# Tuning a nanobody against a Rhodoferax DUF1653 protein

The most distinctive residue at this site was a leucine on the target, sitting where a short loop ran into a strand and ringed by nanobody side chains. The target was a DUF1653 domain-containing protein from Rhodoferax.

Target sequence: MPPIPLNPDQCKPGVQLRHYKGGLYTVVGTCLIEATLELGVLYKPLQGDKQDTVWMRPLADMQEMVSTENGTVPRFVVIAEAE

Starting nanobody (VHH): QVQLVESGGGPVEAGGSLRLSCAASGRTDSIKVMAWFRQAPGKEREFLSVLYPDFDLKSIADSVKGRFTMSRDPAKITVYLQMNGLKPEDTAVYYCAALNRINGRSLALGSAYDDWGQGTQVTVSS

The predicted pose of the binder on its target:
Amino acid sequence: MPPIPLNPDQCKPGVQLRHYKGGLYTVVGTCLIEATLELGVLYKPLQGDKQDTVWMRPLADMQEMVSTENGTVPRFVVIAEAE
Amino acid sequence: QVQLVESGGGPVEAGGSLRLSCAASGRTDSIKVMAWFRQAPGKEREFLSVLYPDFDLKSIADSVKGRFTMSRDPAKITVYLQMNGLKPEDTAVYYCAALNRINGRSLALGSAYDDWGQGTQVTVSS
């Protein structure tokens, strides 16, 4: 089953994501990017250091297809929905 | 395809109020963003407001902040632009726009949107 890019409806707190390089993250919220009015997705590492940095990317960037040695895949995919 | 129809425009005296409506039909469940723009005679199209229905997230342009408010009917894809304290410089054709797929473009630019209404004329007399 091919991986499907992150959908706007899936940008909810608690949704878990996998970055194409293997990193695991959880969505903490959304925002509007002031300069472009694009939807921004706020996320942080699911595992690892307890000092968590909250990152932001535009949703369109997270949906972007990236070339890898194993084919073209979305930058992020959903691996678990929010409880 | 989504069809958009604006209504509620017309003549109004300065200081008055109007509420514009934009009714969407067609594949409305695919709409991700809705926006209002306006274009005055001889001017470029101006962004007014944007709404992400799935998140109830919205923004309004600084030029009309405090006077204009965007809202939606939660039961259907209909958006509104409440315009208070109208001034002669608000005279323009007002357009509703919709975007079905997030595309990485600035949503303050009309080129980001897939579907447009025909527009409704607002004329503010002094």
């Amino acid at each position: 089953m091919p991986p499907i890019p992150l959908n706007p409806d899936q940008c909810k707190p608690g949704v878990q994501l996998r970055h194409y390089k293997g990193g695991l993250y959880t969505v903490v919220g959304t925002c509007l990017i002031e300069a472009t009015l694009e939807l921004g997705v706020l996320y942080k590492p699911l595992q690892g250091d307890k000092q968590d940095t909250v990152w932001m990317r535009p949703l369109a960037d997270m949906q972007e297809m990236v070339s890898t040695e194993n084919g073209t895949v979305p930058r992020f995919v959903v691996i678990a929905e929010a409880e | 395809q989504v069809q958009l129809v604006e209504s509620g425009g017309g003549p109004v005296e300065a200081g008055g109020s109007l509420r514009l409506s934009c009714a969407a039909s067609g594949r409305t469940d695919s709409i991700k963003v809705m926006a209002w723009f306006r274009q005055a005679p001889g001017k470029e199209r101006e962004f007014l407001s944007v709404l992400y229905p799935d998140f109830d997230l919205k923004s309004i342009a600084d030029s009309v902040k405090g006077r204009f408010t965007m809202s939606r009917d939660p039961a259907k894809i209909t958006v509104y632009l409440q315009m208070n304290g109208l001034k002669p410089e608000d005279t323009a054709v007002y357009y509703c726009a919709a975007l079905n797929r997030i595309n990485g473009r600035s949503l303050a630019l009309g080129s980001a949107y897939d579907d447009w209404g025909q527009g409704t004329q607002v004329t503010v007399s002094s």

Every structure and outcome here came from a model's prediction, with nothing measured at the bench. Numbering runs sequentially along each chain rather than by an antibody scheme.

That leucine, target L37, initially touched binder F47 in the framework, V50 in CDR2 and L107 in CDR3. Target E34, A35 and T36 formed the loop before it, while P8 and D9 lay on a helix, where D9 made a salt bridge with binder K32. All changes were made in the binder, each time starting from the running best.

## 1. A108R

The first mutant put arginine in place of CDR3's A108, which only grazed target T36 and L37. The predicted consequence was that binding improved, and the change was kept.

R108 packed against L37 and hydrogen-bonded to the backbone of target E34 and A35. Its length and hydrogen-bond donors probably suited the loop's carbonyls, outweighing the loss of the K32 salt bridge and of binder F55's contact with target T30.

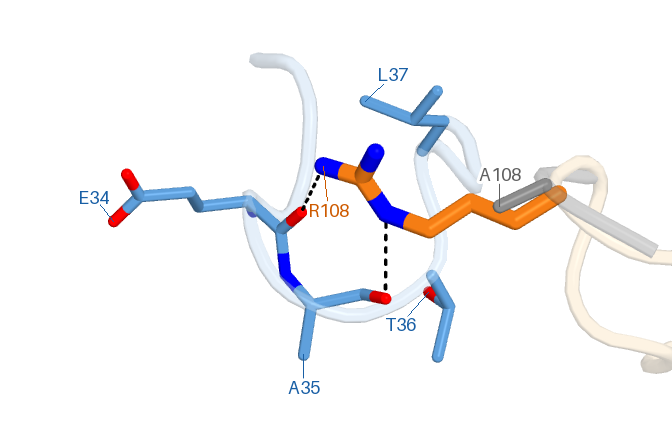
A108R beside target E34, A35, T36 and L37, with the old side chain gray, the new one orange and target residues blue. Here and below, any dashes link polar atoms that lie close in one sampled model; only those that persist from model to model count as bonds in the text.

## 2. Y52H

Histidine replaced Y52, a CDR2 residue that lay against target L32 and L39 and hydrogen-bonded to the backbone of L37 and L39. In predicted binding, Y52H versus the running best went heavily to the running best.

The mutant could not be placed reliably on the target. Histidine may have been too short to cover the leucines and reach the strand's backbone as tyrosine did.

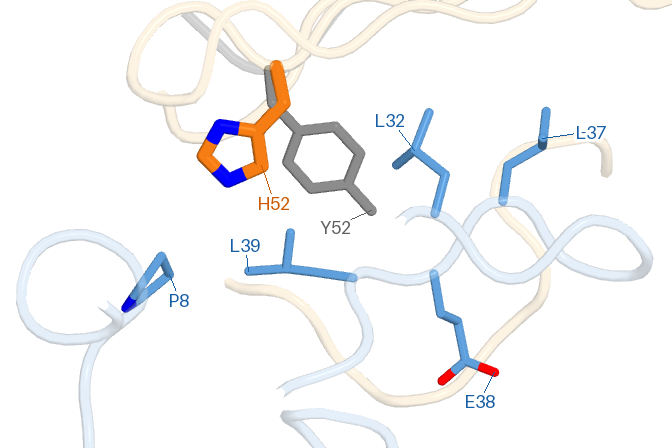
Y52H laid onto the earlier design's pose, with target P8, L32, L37, E38 and L39.

## 3. L107I

CDR3's L107, which touched target L37 and shared a backbone-to-backbone hydrogen bond with T36, became isoleucine. Next to the running best, this mutant was predicted to bind worse.

No dependable binding mode emerged. Isoleucine is similarly hydrophobic but branches closer to the main chain, which may have disturbed the backbone pairing.

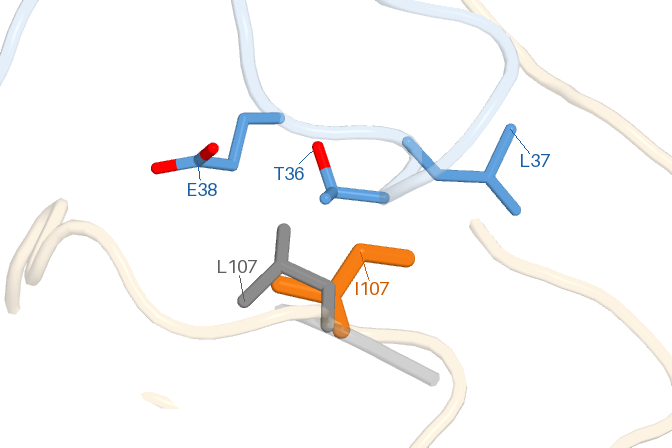
L107I with target T36, L37 and E38.

## 4. L107E

The same leucine, with its contacts to target T36 and L37, was next changed to glutamate. In the prediction, this seemed to hurt badly.

The complex was too uncertain to read contacts from. A likely cost was pressing a charge that prefers water against hydrophobic L37, near the target's acidic E38.

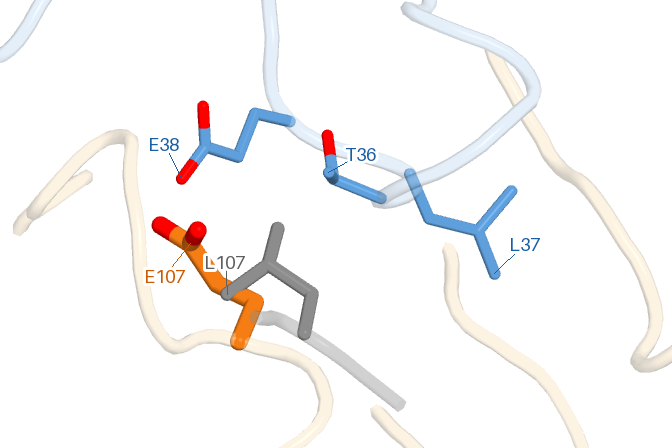
L107E with target T36, L37 and E38.

## 5. K58V and G104Y

This mutant combined K58V in CDR2 with G104Y in CDR3. K58 had only brushed target L32, and G104 had only brushed target E38 and A60. The pair gave a far weaker predicted hit than the running best.

There was no trustworthy pose, and such light contacts did not explain the drop. Tyrosine might have crowded the interface or upset a turn that needed glycine, but neither change was tested alone.

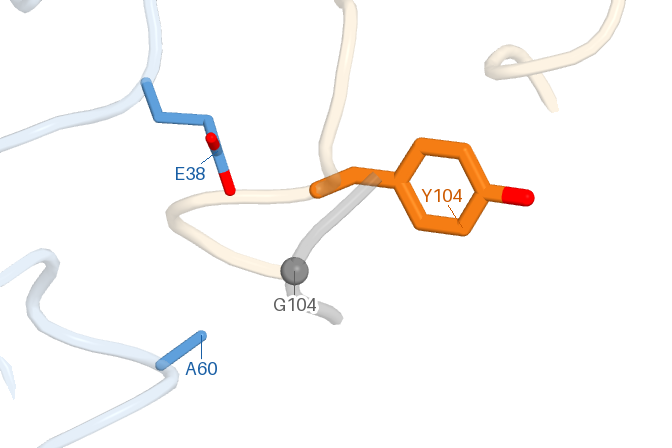
G104Y with target E38 and A60.

## 6. F55H, S106N and R108M

F55H in CDR2 came with S106N and R108M in CDR3. F55 had rested on target P8, C11 and L39, S106 on T36, and R108 on L37 while bonding to the E34 and A35 backbone. According to the prediction, the mutant bound about as well as the running best, and it was not carried forward.

H55 touched target P8, T30 and L39 and hydrogen-bonded to the P8 backbone. N106 stayed on T36, while M108 kept L37 but lost the bonds to the loop. Gains and losses may have cancelled.

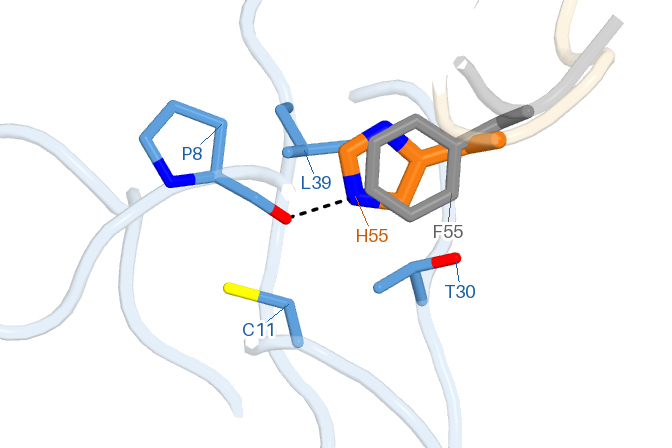
F55H with target P8, C11, T30 and L39.

## 7. L107M

Methionine took the place of L107, which still touched target L37 and paired with the T36 backbone. The result was improved predicted binding, so L107M joined A108R.

M107 made the same contacts, while binder F55 regained target T30 and binder I102 picked up P8. An unbranched, flexible hydrophobe perhaps let the interface settle more closely, without isoleucine's early branch or glutamate's charge.

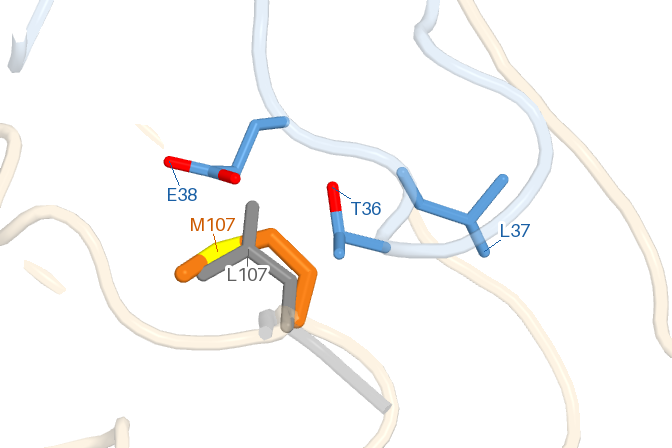
L107M with target T36, L37 and E38.

## 8. Y52H

Y52H was tried again, now alongside M107. The tyrosine still covered target L32 and L39 and bonded to the L37 and L39 backbone. Set against the running best, the mutant was at a large predicted disadvantage.

This time the contacts were readable. H52 touched target L32, E38 and L39 and kept the bond to L37, but not the one to L39. Binder I102 also came away from target P8 and L59, suggesting that the smaller ring altered how the whole nanobody sat.

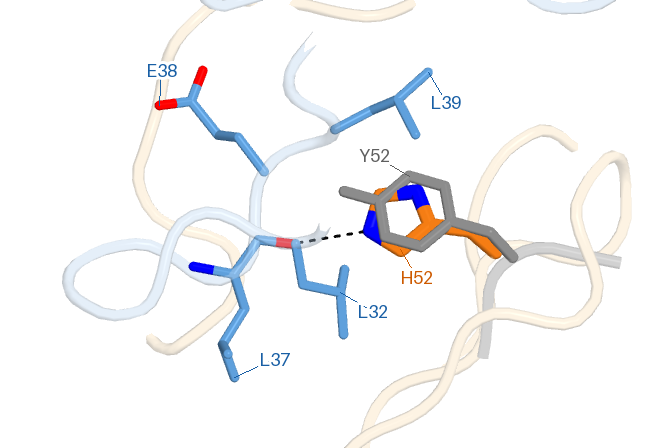
Y52H with target L32, L37, E38 and L39.

## 9. K32S

Serine replaced K32 in CDR1, which by then leaned on target P8 without its original salt bridge. Compared with the running best, the mutant was expected to bind far worse.

No convincing complex was found. Serine probably could not reach P8, and losing a positive charge near target D9 may have added to the cost.

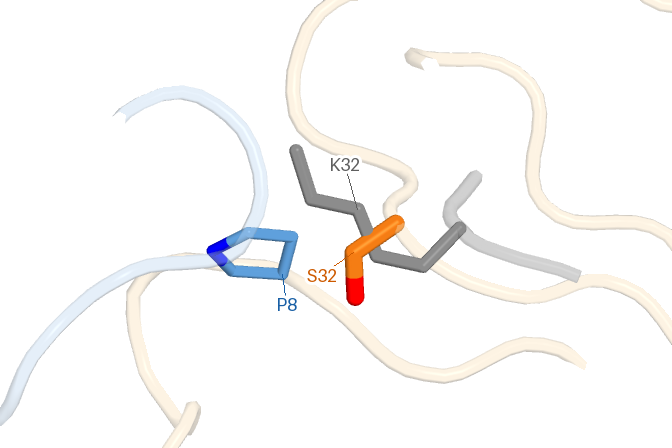
K32S with target P8.

## 10. R108E

This change reversed the charge of R108, which bonded to the backbone of target E34 and A35 and lay against L37. It appeared to hurt modelled binding greatly.

E108 still touched L37, but the loop hydrogen bonds disappeared, as did binder I102's contact with target P8. Methionine had also lost those bonds in mutant 6 without a net penalty, though alongside other changes. Repulsion from acidic target E34 was therefore a plausible extra cost here.

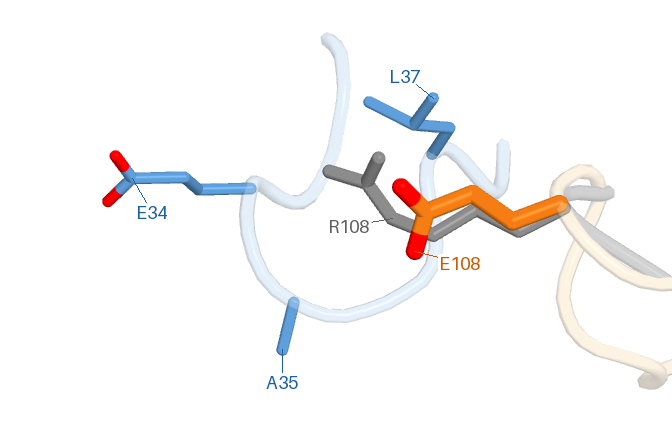
R108E with target E34, A35 and L37.

## 11. Y52N

Asparagine was substituted for Y52, at its contacts with target L32, L39 and the strand backbone. The Y52N binder came out as a much weaker predicted hit than the running best.

Its position on the target was unresolved. Asparagine can hydrogen-bond, but it presumably lacked both the reach and the broad packing face of tyrosine.

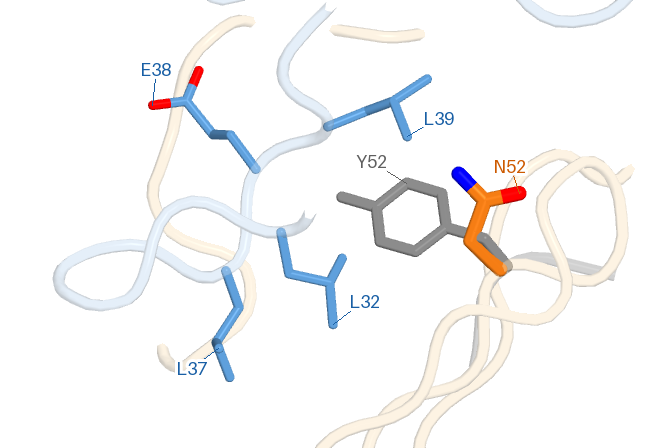
Y52N laid onto the earlier design's pose, with target L32, L37, E38 and L39.

## 12. Y52W and L57P

Y52W and L57P were made together in CDR2. Both old residues touched target L32, and Y52 also engaged L39 and the L37 backbone. The prediction had this mutant binding far worse than the running best.

It gave no reliable pose. Tryptophan may have been too bulky, or proline may have distorted the loop, and the two effects could not be separated.

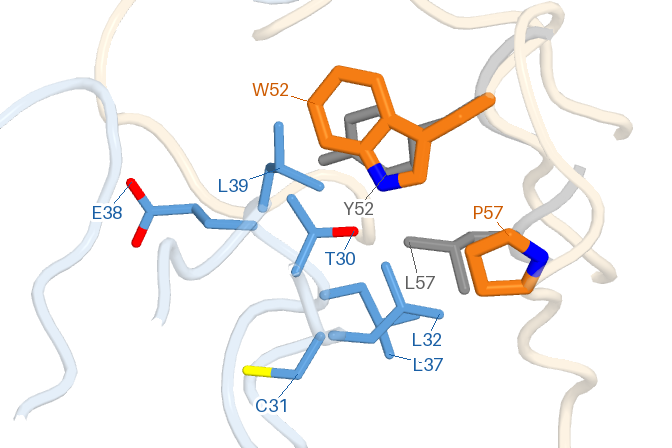
Y52W and L57P laid onto the earlier design's pose, with target T30, C31, L32, L37 and L39.

## 13. D54S and F55P

D54S and F55P altered adjacent CDR2 residues. D54 had made only glancing contact with target P8 and D9, whereas F55 covered P8, C11, T30 and L39. The computed effect was better binding, and both changes were kept.

S54 packed against D9 and P55 retained T30 and L39, although binder I102 lost target L59. Removing a negative charge beside D9 plausibly relieved repulsion, and proline may have stiffened the loop usefully. Either could have been responsible.

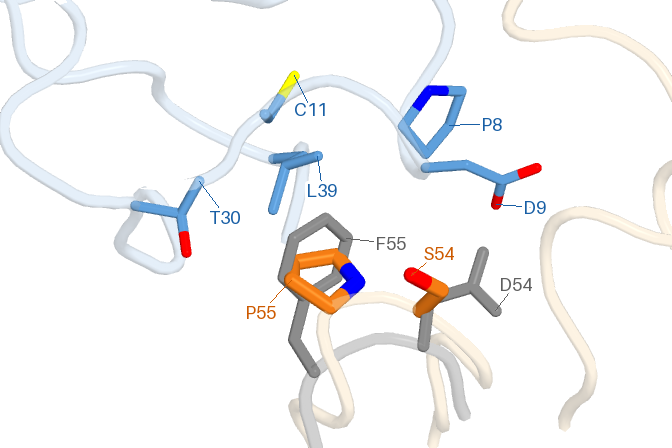
D54S and F55P with target P8, D9, C11, T30 and L39.

## 14. N103T, R105K and S106H

CDR3 received N103T, R105K and S106H. N103 had skimmed target A60 and R105 had skimmed E38, while S106 touched T36 and bonded to its backbone. Against the running best, the predicted advantage went to the mutant, and all three changes were carried forward.

H106 stayed against T36 but bonded to the target A35 backbone instead, while T103 and K105 remained peripheral. Binder I102 regained target L59, and Y52 lost its bond to L39. Histidine may have fitted the loop better, though its contribution was not isolated.

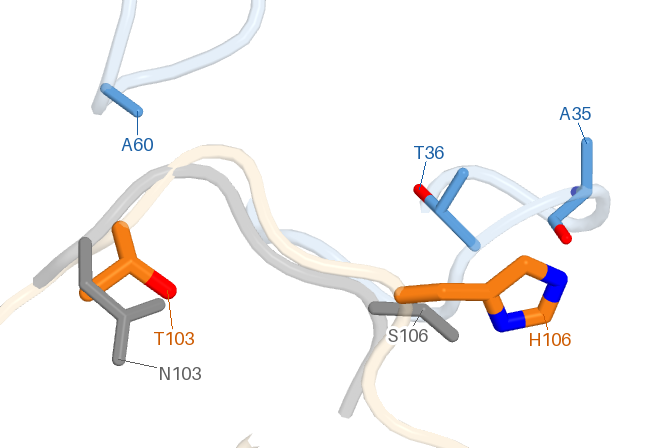
S106H and N103T with target A35, T36 and A60.

## 15. Y52R and M107Q

Y52R was paired with M107Q. Y52 had been touching target L32 and L39 and bonding to the L37 backbone, while M107 touched L37 and E38 and paired with the T36 backbone. Beside the running best, the mutant was predicted to bind much worse.

No clear docking arrangement emerged. Both changes brought strongly polar groups to the target's leucines, a likely mismatch in either case.

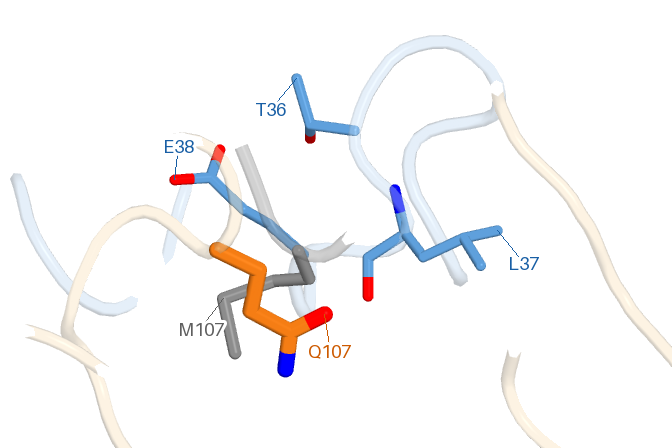
M107Q with target T36, L37 and E38.

## 16. S54K, P55H and M107A

This mutant carried S54K, P55H and M107A. S54 by then hydrogen-bonded to target D9, P55 sat on T30 and L39, and M107 contacted T36, L37 and E38. Together the changes seemed to hurt predicted binding severely.

Binder K54 and K32 both formed salt bridges with D9, and H55 added a bond to the target P8 backbone. A107 kept T36 and L37 but lost E38, and binder H106 lost its bond to A35. The new polar contacts perhaps could not repay the lost bulk at 107, although no single change could be blamed.

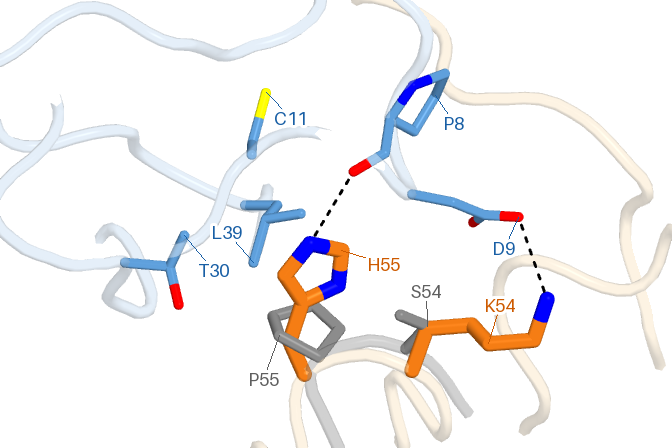
P55H and S54K with target P8, D9, C11, T30 and L39.

## The resulting design

The overall best was mutant 14, carrying D54S, F55P, N103T, R105K, S106H, L107M and A108R. It was predicted to bind far better than the start, with a confidently modelled interface.

Final sequence: QVQLVESGGGPVEAGGSLRLSCAASGRTDSIKVMAWFRQAPGKEREFLSVLYPSPDLKSIADSVKGRFTMSRDPAKITVYLQMNGLKPEDTAVYYCAALNRITGKHMRLGSAYDDWGQGTQVTVSS

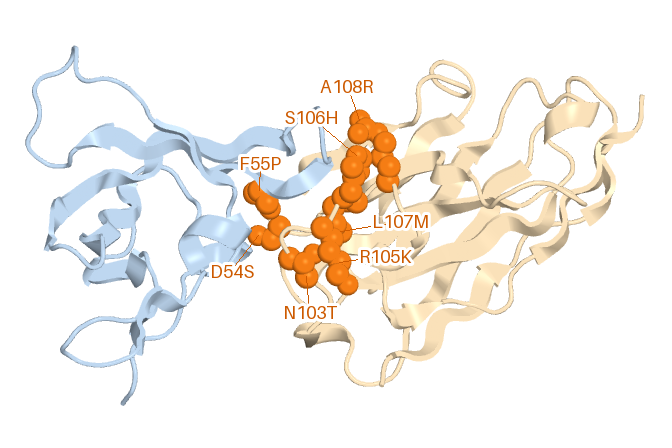
The whole final complex, with the target pale blue, the binder pale orange and side chains that differ from the start as orange spheres.

## What this target wanted from a binder

The predictions favored hydrophobic cover for the target's leucines, combined with hydrogen bonds to the nearby backbone. Binder F47, V50, S59, M107 and R108 surrounded target L37, while Y52, P55 and L57 covered the patch formed by T30, L32 and L39. Binder I102 reached the helical residues P8, L59, A60 and Q63.

The clearest preferences were tyrosine at 52 for its ring and reach, a flexible hydrophobe such as methionine at 107, and arginine at 108 to bond to the target loop. Lysine was favored over serine at 32. Serine at 54, proline at 55 and histidine at 106 were supported only as parts of combined changes.

The predictions argued against replacing Y52, shortening K32 to serine, branching early at 107, or placing an acid at 107 or 108. They also gave no reason to trade packing around target L37 for extra salt bridges to D9.